# Designing a minibinder against a DUF2622 protein

The target was a DUF2622 domain-containing protein from the bacterial family Morganellaceae, and the sequence used may cover just one domain. Its binding site consisted mostly of beta strands and loops, mixing hydrophobic side chains with charged ones.

Target sequence: MANYLVRVEIYDASYKEYDELHERMLRLGFYRRITSSDGKNHNLPDGTYFGTSDWEKTTILSRVMNASKPLSKREPAVFVGVLADWAASLYQSN

The binder was a 73-residue protein with three helices.

Starting sequence: SELGWIKALVAALTAPDKKEAEAAFAEFEELYRKYIGPKLIAQGKMTPEEFEEKMRSDREDFERFAAERFRGQ

Computed backbone of the complex, before any changes:
Amino acid sequence: MANYLVRVEIYDASYKEYDELHERMLRLGFYRRITSSDGKNHNLPDGTYFGTSDWEKTTILSRVMNASKPLSKREPAVFVGVLADWAASLYQSN
Amino acid sequence: SELGWIKALVAALTAPDKKEAEAAFAEFEELYRKYIGPKLIAQGKMTPEEFEEKMRSDREDFERFAAERFRGQ
Repeated sequence: MANYLVRVEIYDASYKEYDELHERMLRLGFYRRITSSDGKNHNLPDGTYFGTSDWEKTTILSRVMNASKPLSKREPAVFVGVLADWAASLYQSN
Repeated sequence: SELGWIKALVAALTAPDKKEAEAAFAEFEELYRKYIGPKLIAQGKMTPEEFEEKMRSDREDFERFAAERFRGQ
């Protein structure tokens, strides 16, 4: 179980494809907001997602690429980064 | 602040060009090494070797992401 930050860039897409992207990301367990240890929510920039998952980084990358590729006119750009001990870091900064 | 590294990482991932993306990612690396790495190691959550591998892996993934995003540069 690890915390992940995921960035997805899709290309030549309308608002419809962006809405569908958000839905697909949510089904994969990735939300457009991040929750700090005090329970407050913080919105992430468009195309940026946060989630907790038992999947390995490479699996998340593959799943996100598969979800985003049909919504983009060229190969999506995807970044997946592990946020080691995210809750503890946020807790200390508050 | 400890949240500065998240902002730097997001800036790198949303930057308008390769130069700005690299500068922001380097800032993320600096802040993470300064504020997060020592804490994780001191808490026994990561060895120094595991931390360096995490940083290397993030750099590799960023370079792949940037290469795709700025294709044709």

A script chose the mutations, and each candidate was built from and compared with the working design, the best one up to that point. All structures and changes in binding described here were computed predictions, not experimental observations.

1. F65D put aspartate in the binder's third helix, where Phe65 lay against the target's Arg7, Ala77, Val78 and Phe79. Predicted binding was far weaker, and no reliable pose emerged. A small charged group was probably a poor substitute for a ring covering largely nonpolar surface.

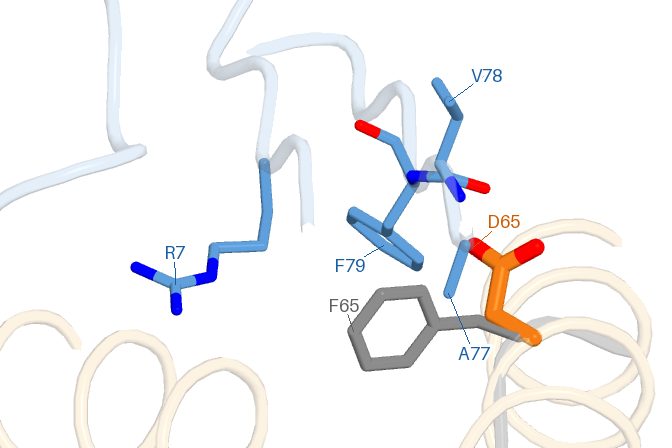
F65D overlaid on the earlier pose, with the old side chain gray, the new one orange, and target Arg7, Ala77, Val78 and Phe79 blue. Throughout, dashed lines are the polar contacts of just the one model drawn; some don't hold up in repeat predictions, and the text doesn't count them.

2. F65L replaced the same ring, beside target Arg7 and Phe79, with leucine. The modelled interaction got much weaker, and the binder could not be placed with confidence. Hydrophobicity alone apparently could not replace a broad, flat aromatic face.

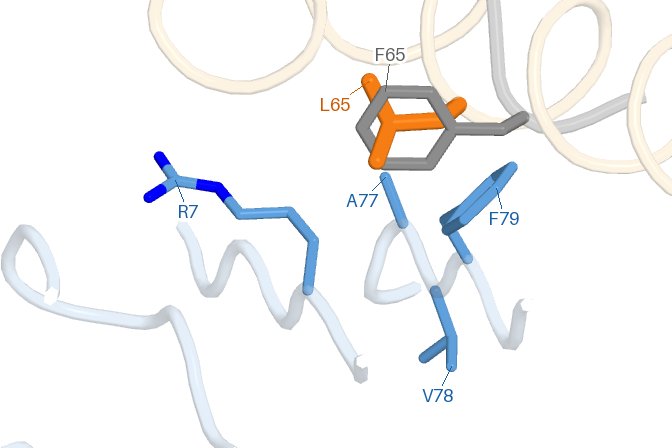
F65L with target Arg7, Ala77, Val78 and Phe79.

3. K45L changed a binder loop lysine that rested against target Asp85 and formed a salt bridge with it. By the model, this candidate was far less likely to bind, and its position was uncertain. Leucine cannot pair with a carboxylate, which suggested that the charge mattered.

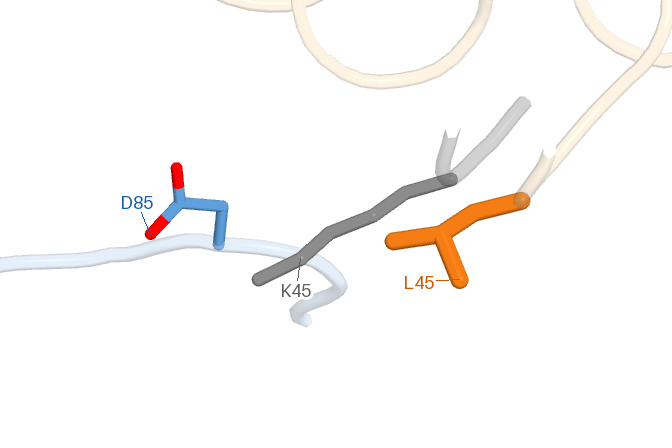
K45L with target Asp85.

4. F65P introduced proline where the binder's ring met target Arg7 and the strand from Ala77 to Phe79. It was predicted to destabilize the complex severely, leaving no dependable pose. Besides removing the aromatic surface, proline may have disrupted the helix's backbone hydrogen bonds.

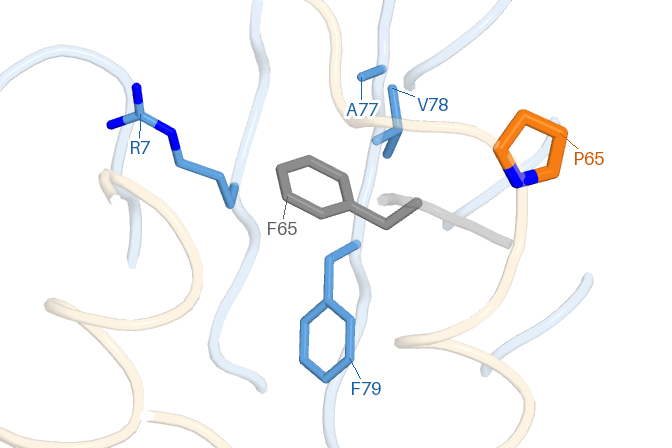
F65P overlaid on the earlier pose, with target Arg7, Ala77, Val78 and Phe79.

5. K45E reversed the charge of the binder lysine paired with target Asp85. Predicted binding was much weaker, with no convincing arrangement of the two proteins. Like leucine, glutamate could not make the salt bridge, and it may also have repelled the aspartate.

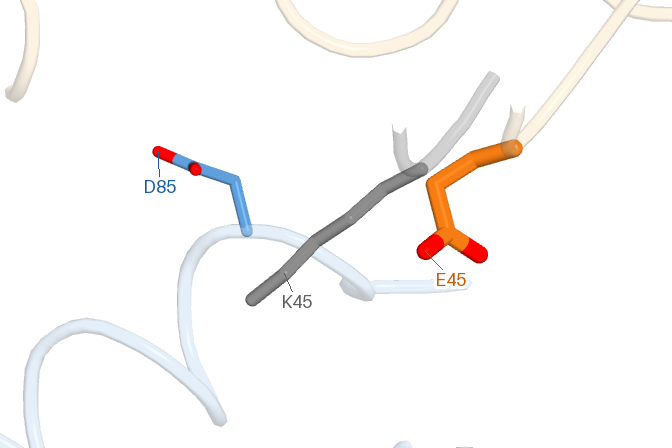
K45E with target Asp85.

6. L9Q altered the binder's first helix, where Leu9 touched target Leu5 and Phe79. The modelled interaction became far weaker, and the pose was unresolved. Burying a polar amide against these hydrophobic residues was probably costly.

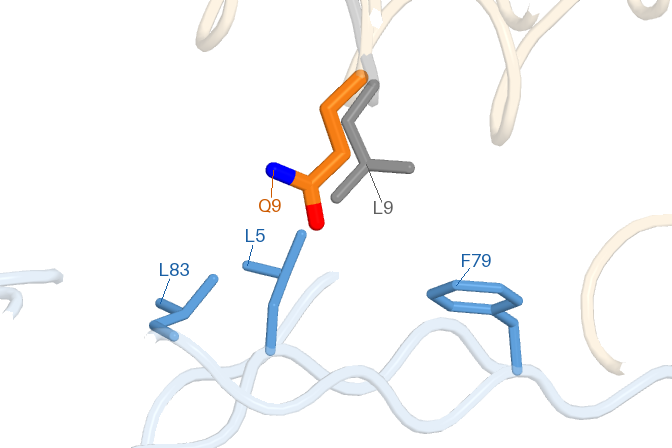
L9Q overlaid on the earlier pose, with target Leu5, Phe79 and Leu83.

7. E2T replaced a glutamate near the binder's N terminus that only grazed target Ser89. The candidate was less likely to bind, by the model. Thr2 made no consistent target contact, while binder Arg71 came to rest against target Arg74. These changes did not clearly explain the loss.

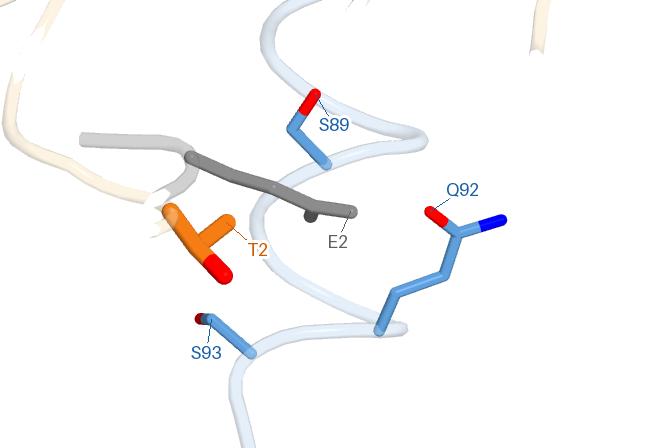
E2T with target Ser89, Gln92 and Ser93.

8. D58L swapped an aspartate in the binder's third helix, salt-bridged to target Lys57, for leucine. Predicted binding was stronger, and this became the working design. Leu58 settled against target Gly81, and binder Asp61, already paired with target Lys57, now packed against it too. Binder Tyr32 gained a hydrogen bond to the backbone of target Ala84, although binder Leu9 lost contact with target Phe79. Leucine plausibly filled space left open by glycine, while Asp61 kept the lysine's charge satisfied.

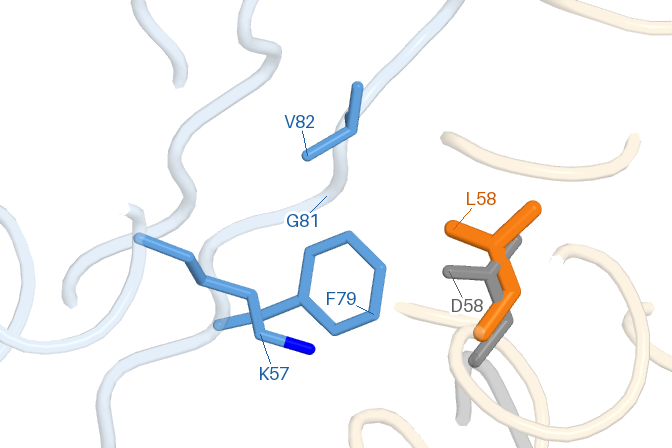
D58L with target Lys57, Phe79, Gly81 and Val82.

9. F65L was tried with Leu58 in place, changing the ring that lay on target Arg7, Ala77, Val78 and Phe79. The mutation was predicted to destabilize the complex greatly, and no trustworthy pose was found. The binder's new leucine at 58 evidently could not compensate for the missing ring.

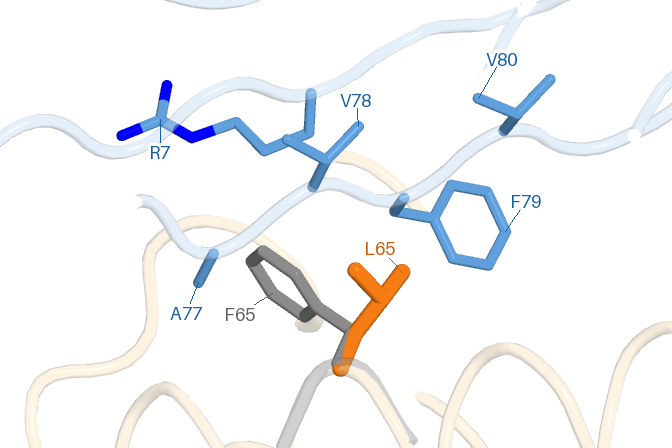
F65L overlaid on the earlier pose, with target Arg7, Ala77, Val78, Phe79 and Val80.

10. I36V shortened an isoleucine in the binder's second helix that brushed target Asp85. Predicted binding was about the same, so the mutation was not kept. Val36 lightly touched target Ala84, and binder Ile6 picked up a contact with target Ile34. Position 36 seemed too peripheral for one methyl group to matter.

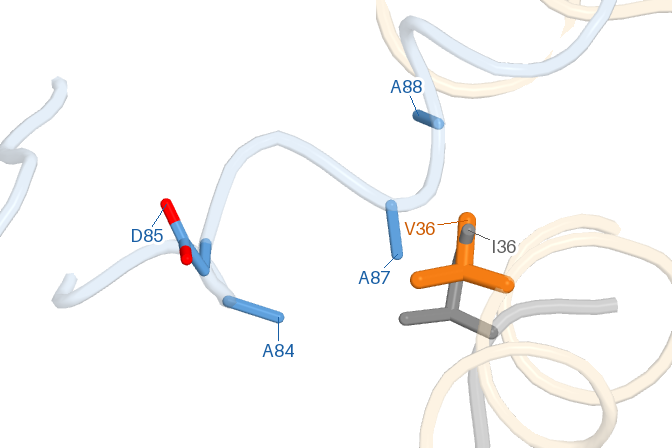
I36V with target Ala84, Asp85, Ala87 and Ala88.

11. R69K exchanged one positive residue for another in the binder's third helix, where Arg69 leaned on target Glu9 and formed a salt bridge. The modelled interaction got stronger, and R69K joined D58L in the working design. Lys69 preserved both interactions, and binder Phe65 now reached Glu9 as well. The slimmer lysine may have left more room for the ring.

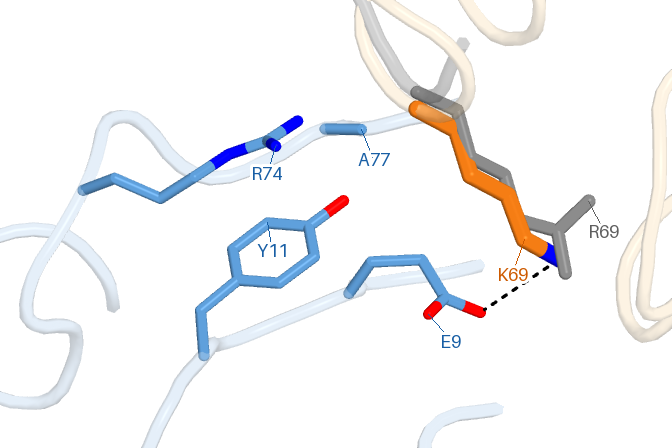
R69K with target Glu9, Tyr11, Arg74 and Ala77.

12. K39S replaced a lysine in the binder's second helix that had no lasting contact with the target. The modelled interaction was essentially unchanged, and Lys39 stayed. Serine did not engage the target either, which probably explained the indifference.

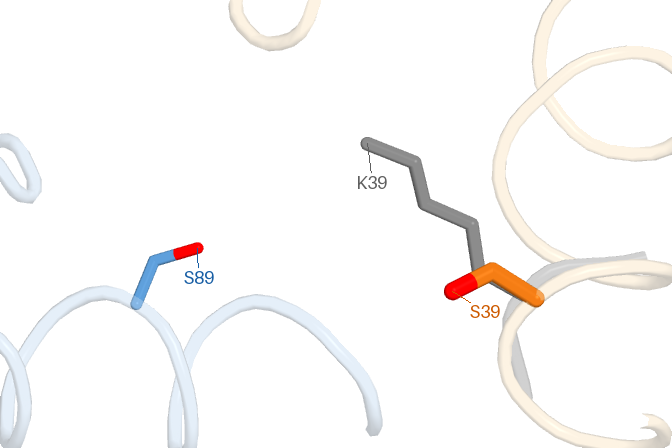
K39S with target Ser89.

13. L40I moved the branch point of binder Leu40, which sat against target Ala84 and Asp85. By the model, the candidate was about as likely to bind, and it was not adopted. Ile40 merely skimmed Ala84, suggesting that close packing here was not essential.

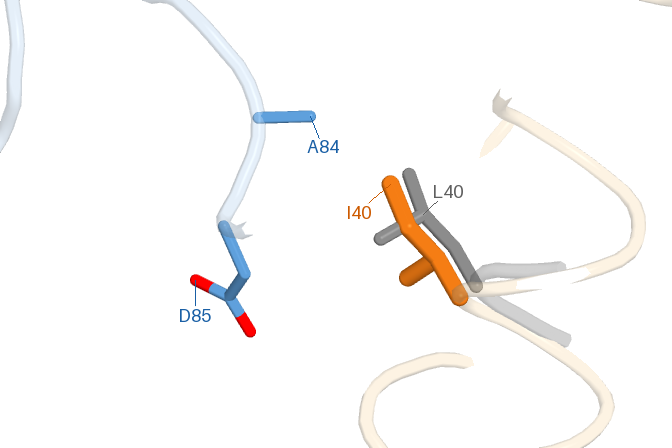
L40I with target Ala84 and Asp85.

14. L13M put methionine in the binder's first helix, where Leu13 contacted target Arg7 and Phe79. Predicted binding was far weaker. Met13 kept those neighbors, reached target Leu5 and made a backbone hydrogen bond to Arg7. However, the binder shifted, losing the packing of its Leu58 on target Gly81 and its Asp61 on target Lys57. The longer side chain seemed to gain local contacts at the expense of the overall fit.

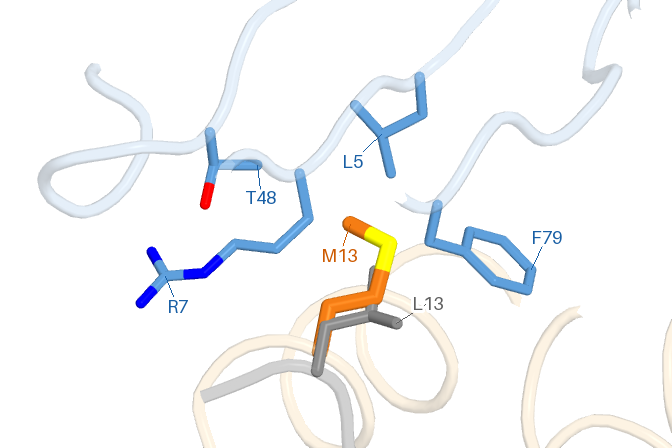
L13M with target Leu5, Arg7, Thr48 and Phe79.

15. F65Y added a hydroxyl to the binder ring that now touched target Arg7, Glu9, Ala77, Val78 and Phe79. The predicted stability of the complex hardly changed, and phenylalanine was retained. Tyr65 kept those contacts and hydrogen-bonded to Glu9, while binder Glu2 and Lys39 met target Ser93 and Gln92, respectively. The shared aromatic ring probably mattered more than these additions.

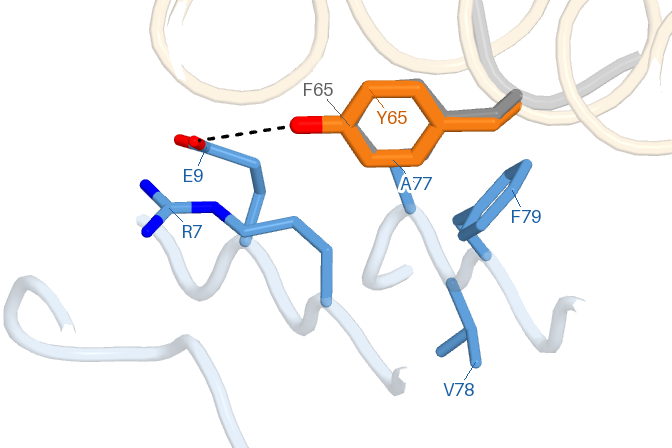
F65Y with target Arg7, Glu9, Ala77, Val78 and Phe79.

16. L13G removed the side chain of binder Leu13 from its place against target Arg7 and Phe79. The modelled interaction got much weaker. Gly13 made only a backbone hydrogen bond to Arg7, and the pose moved: binder Asp61 no longer packed against target Lys57, nor binder Phe65 against target Glu9. Taken with methionine, this suggested that leucine's particular size and shape helped seat the binder.

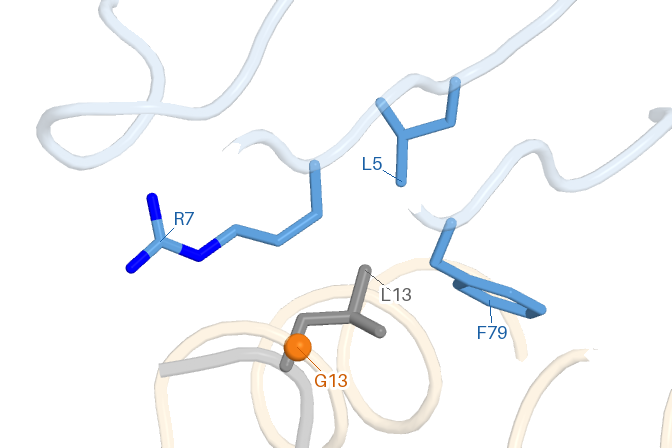
L13G with target Leu5, Arg7 and Phe79.

17. F65R placed arginine where the binder's ring covered target Arg7, Glu9 and the strand from Ala77 to Phe79. The model made this candidate far less likely to bind and gave no credible pose. Although Glu9 offered a possible partner, a flexible charged chain probably suited the nonpolar patch poorly and may have been repelled by Arg7.

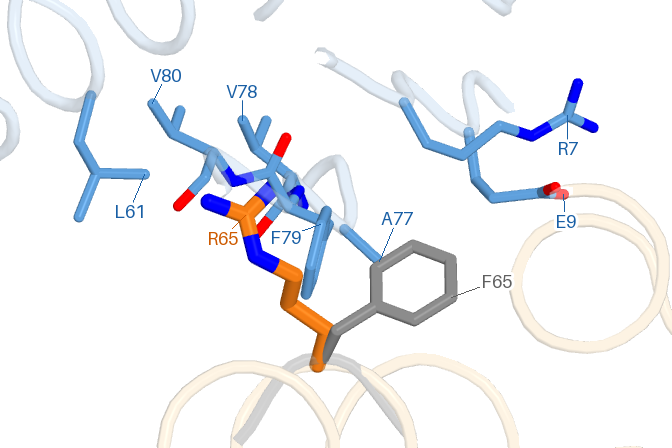
F65R overlaid on the earlier pose, with target Arg7, Glu9, Leu61, Ala77, Val78, Phe79 and Val80.

18. F65L was made alongside binder Leu58 and Lys69, replacing the ring against target Arg7, Glu9, Ala77, Val78 and Phe79. Once again predicted binding was far weaker, with no settled placement of the binder. Getting the same result in each background pointed to a persistent need for the aromatic ring.

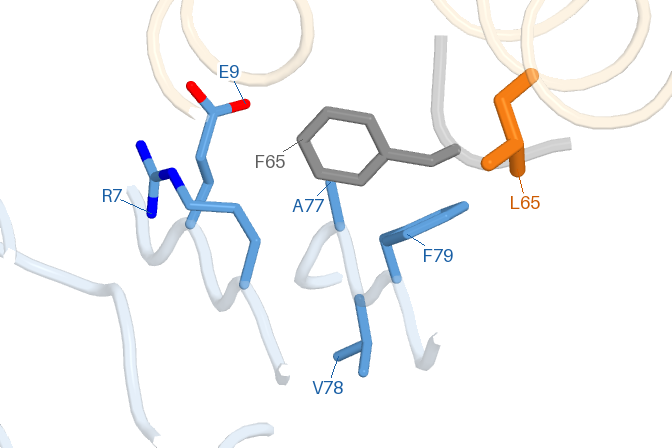
F65L with target Arg7, Glu9, Ala77, Val78 and Phe79.

The best design overall carried D58L and R69K. Its predicted binding was far stronger than the starting design's, and its interface was modelled with confidence.

Final sequence: SELGWIKALVAALTAPDKKEAEAAFAEFEELYRKYIGPKLIAQGKMTPEEFEEKMRSLREDFERFAAEKFRGQ

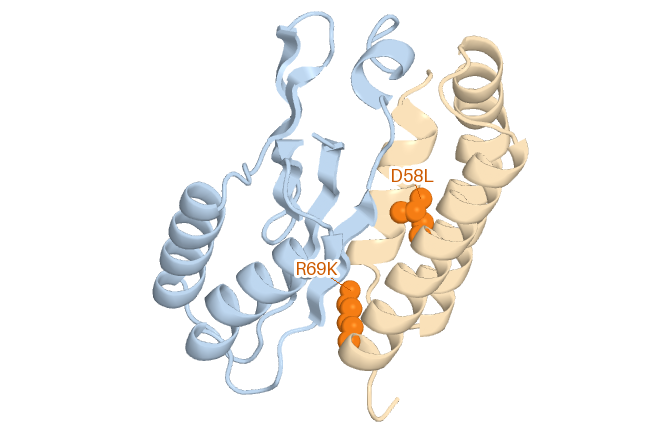
The final complex, with the target pale blue, the binder pale orange, and the D58L and R69K side chains as orange spheres.

Against this target, the predictions favored a closely fitted hydrophobic center around its Phe79. Binder position 65 needed an aromatic ring: phenylalanine and tyrosine served about equally, while leucine, proline, aspartate and arginine were residues to avoid. In the binder's first helix, leucine was strongly preferred to polar glutamine at position 9, and to both longer methionine and tiny glycine at position 13. At binder position 58, leucine against target Gly81 was favored over an aspartate paired with target Lys57.

Around that center, the predictions favored complementary charges. Binder position 45 called for lysine opposite target Asp85, rather than a hydrophobic or acidic residue, and position 69 did better with lysine than arginine opposite target Glu9. Binder Trp5 on target Leu83 and Trp86, and binder Asp61 paired with target Lys57, also belonged to the interface, though neither was mutated. Binder positions 36, 39 and 40 tolerated the mutations tried without benefit, while threonine at position 2 was disfavored. Extra contacts alone did not ensure stronger predicted binding, especially when the binder shifted as it made them.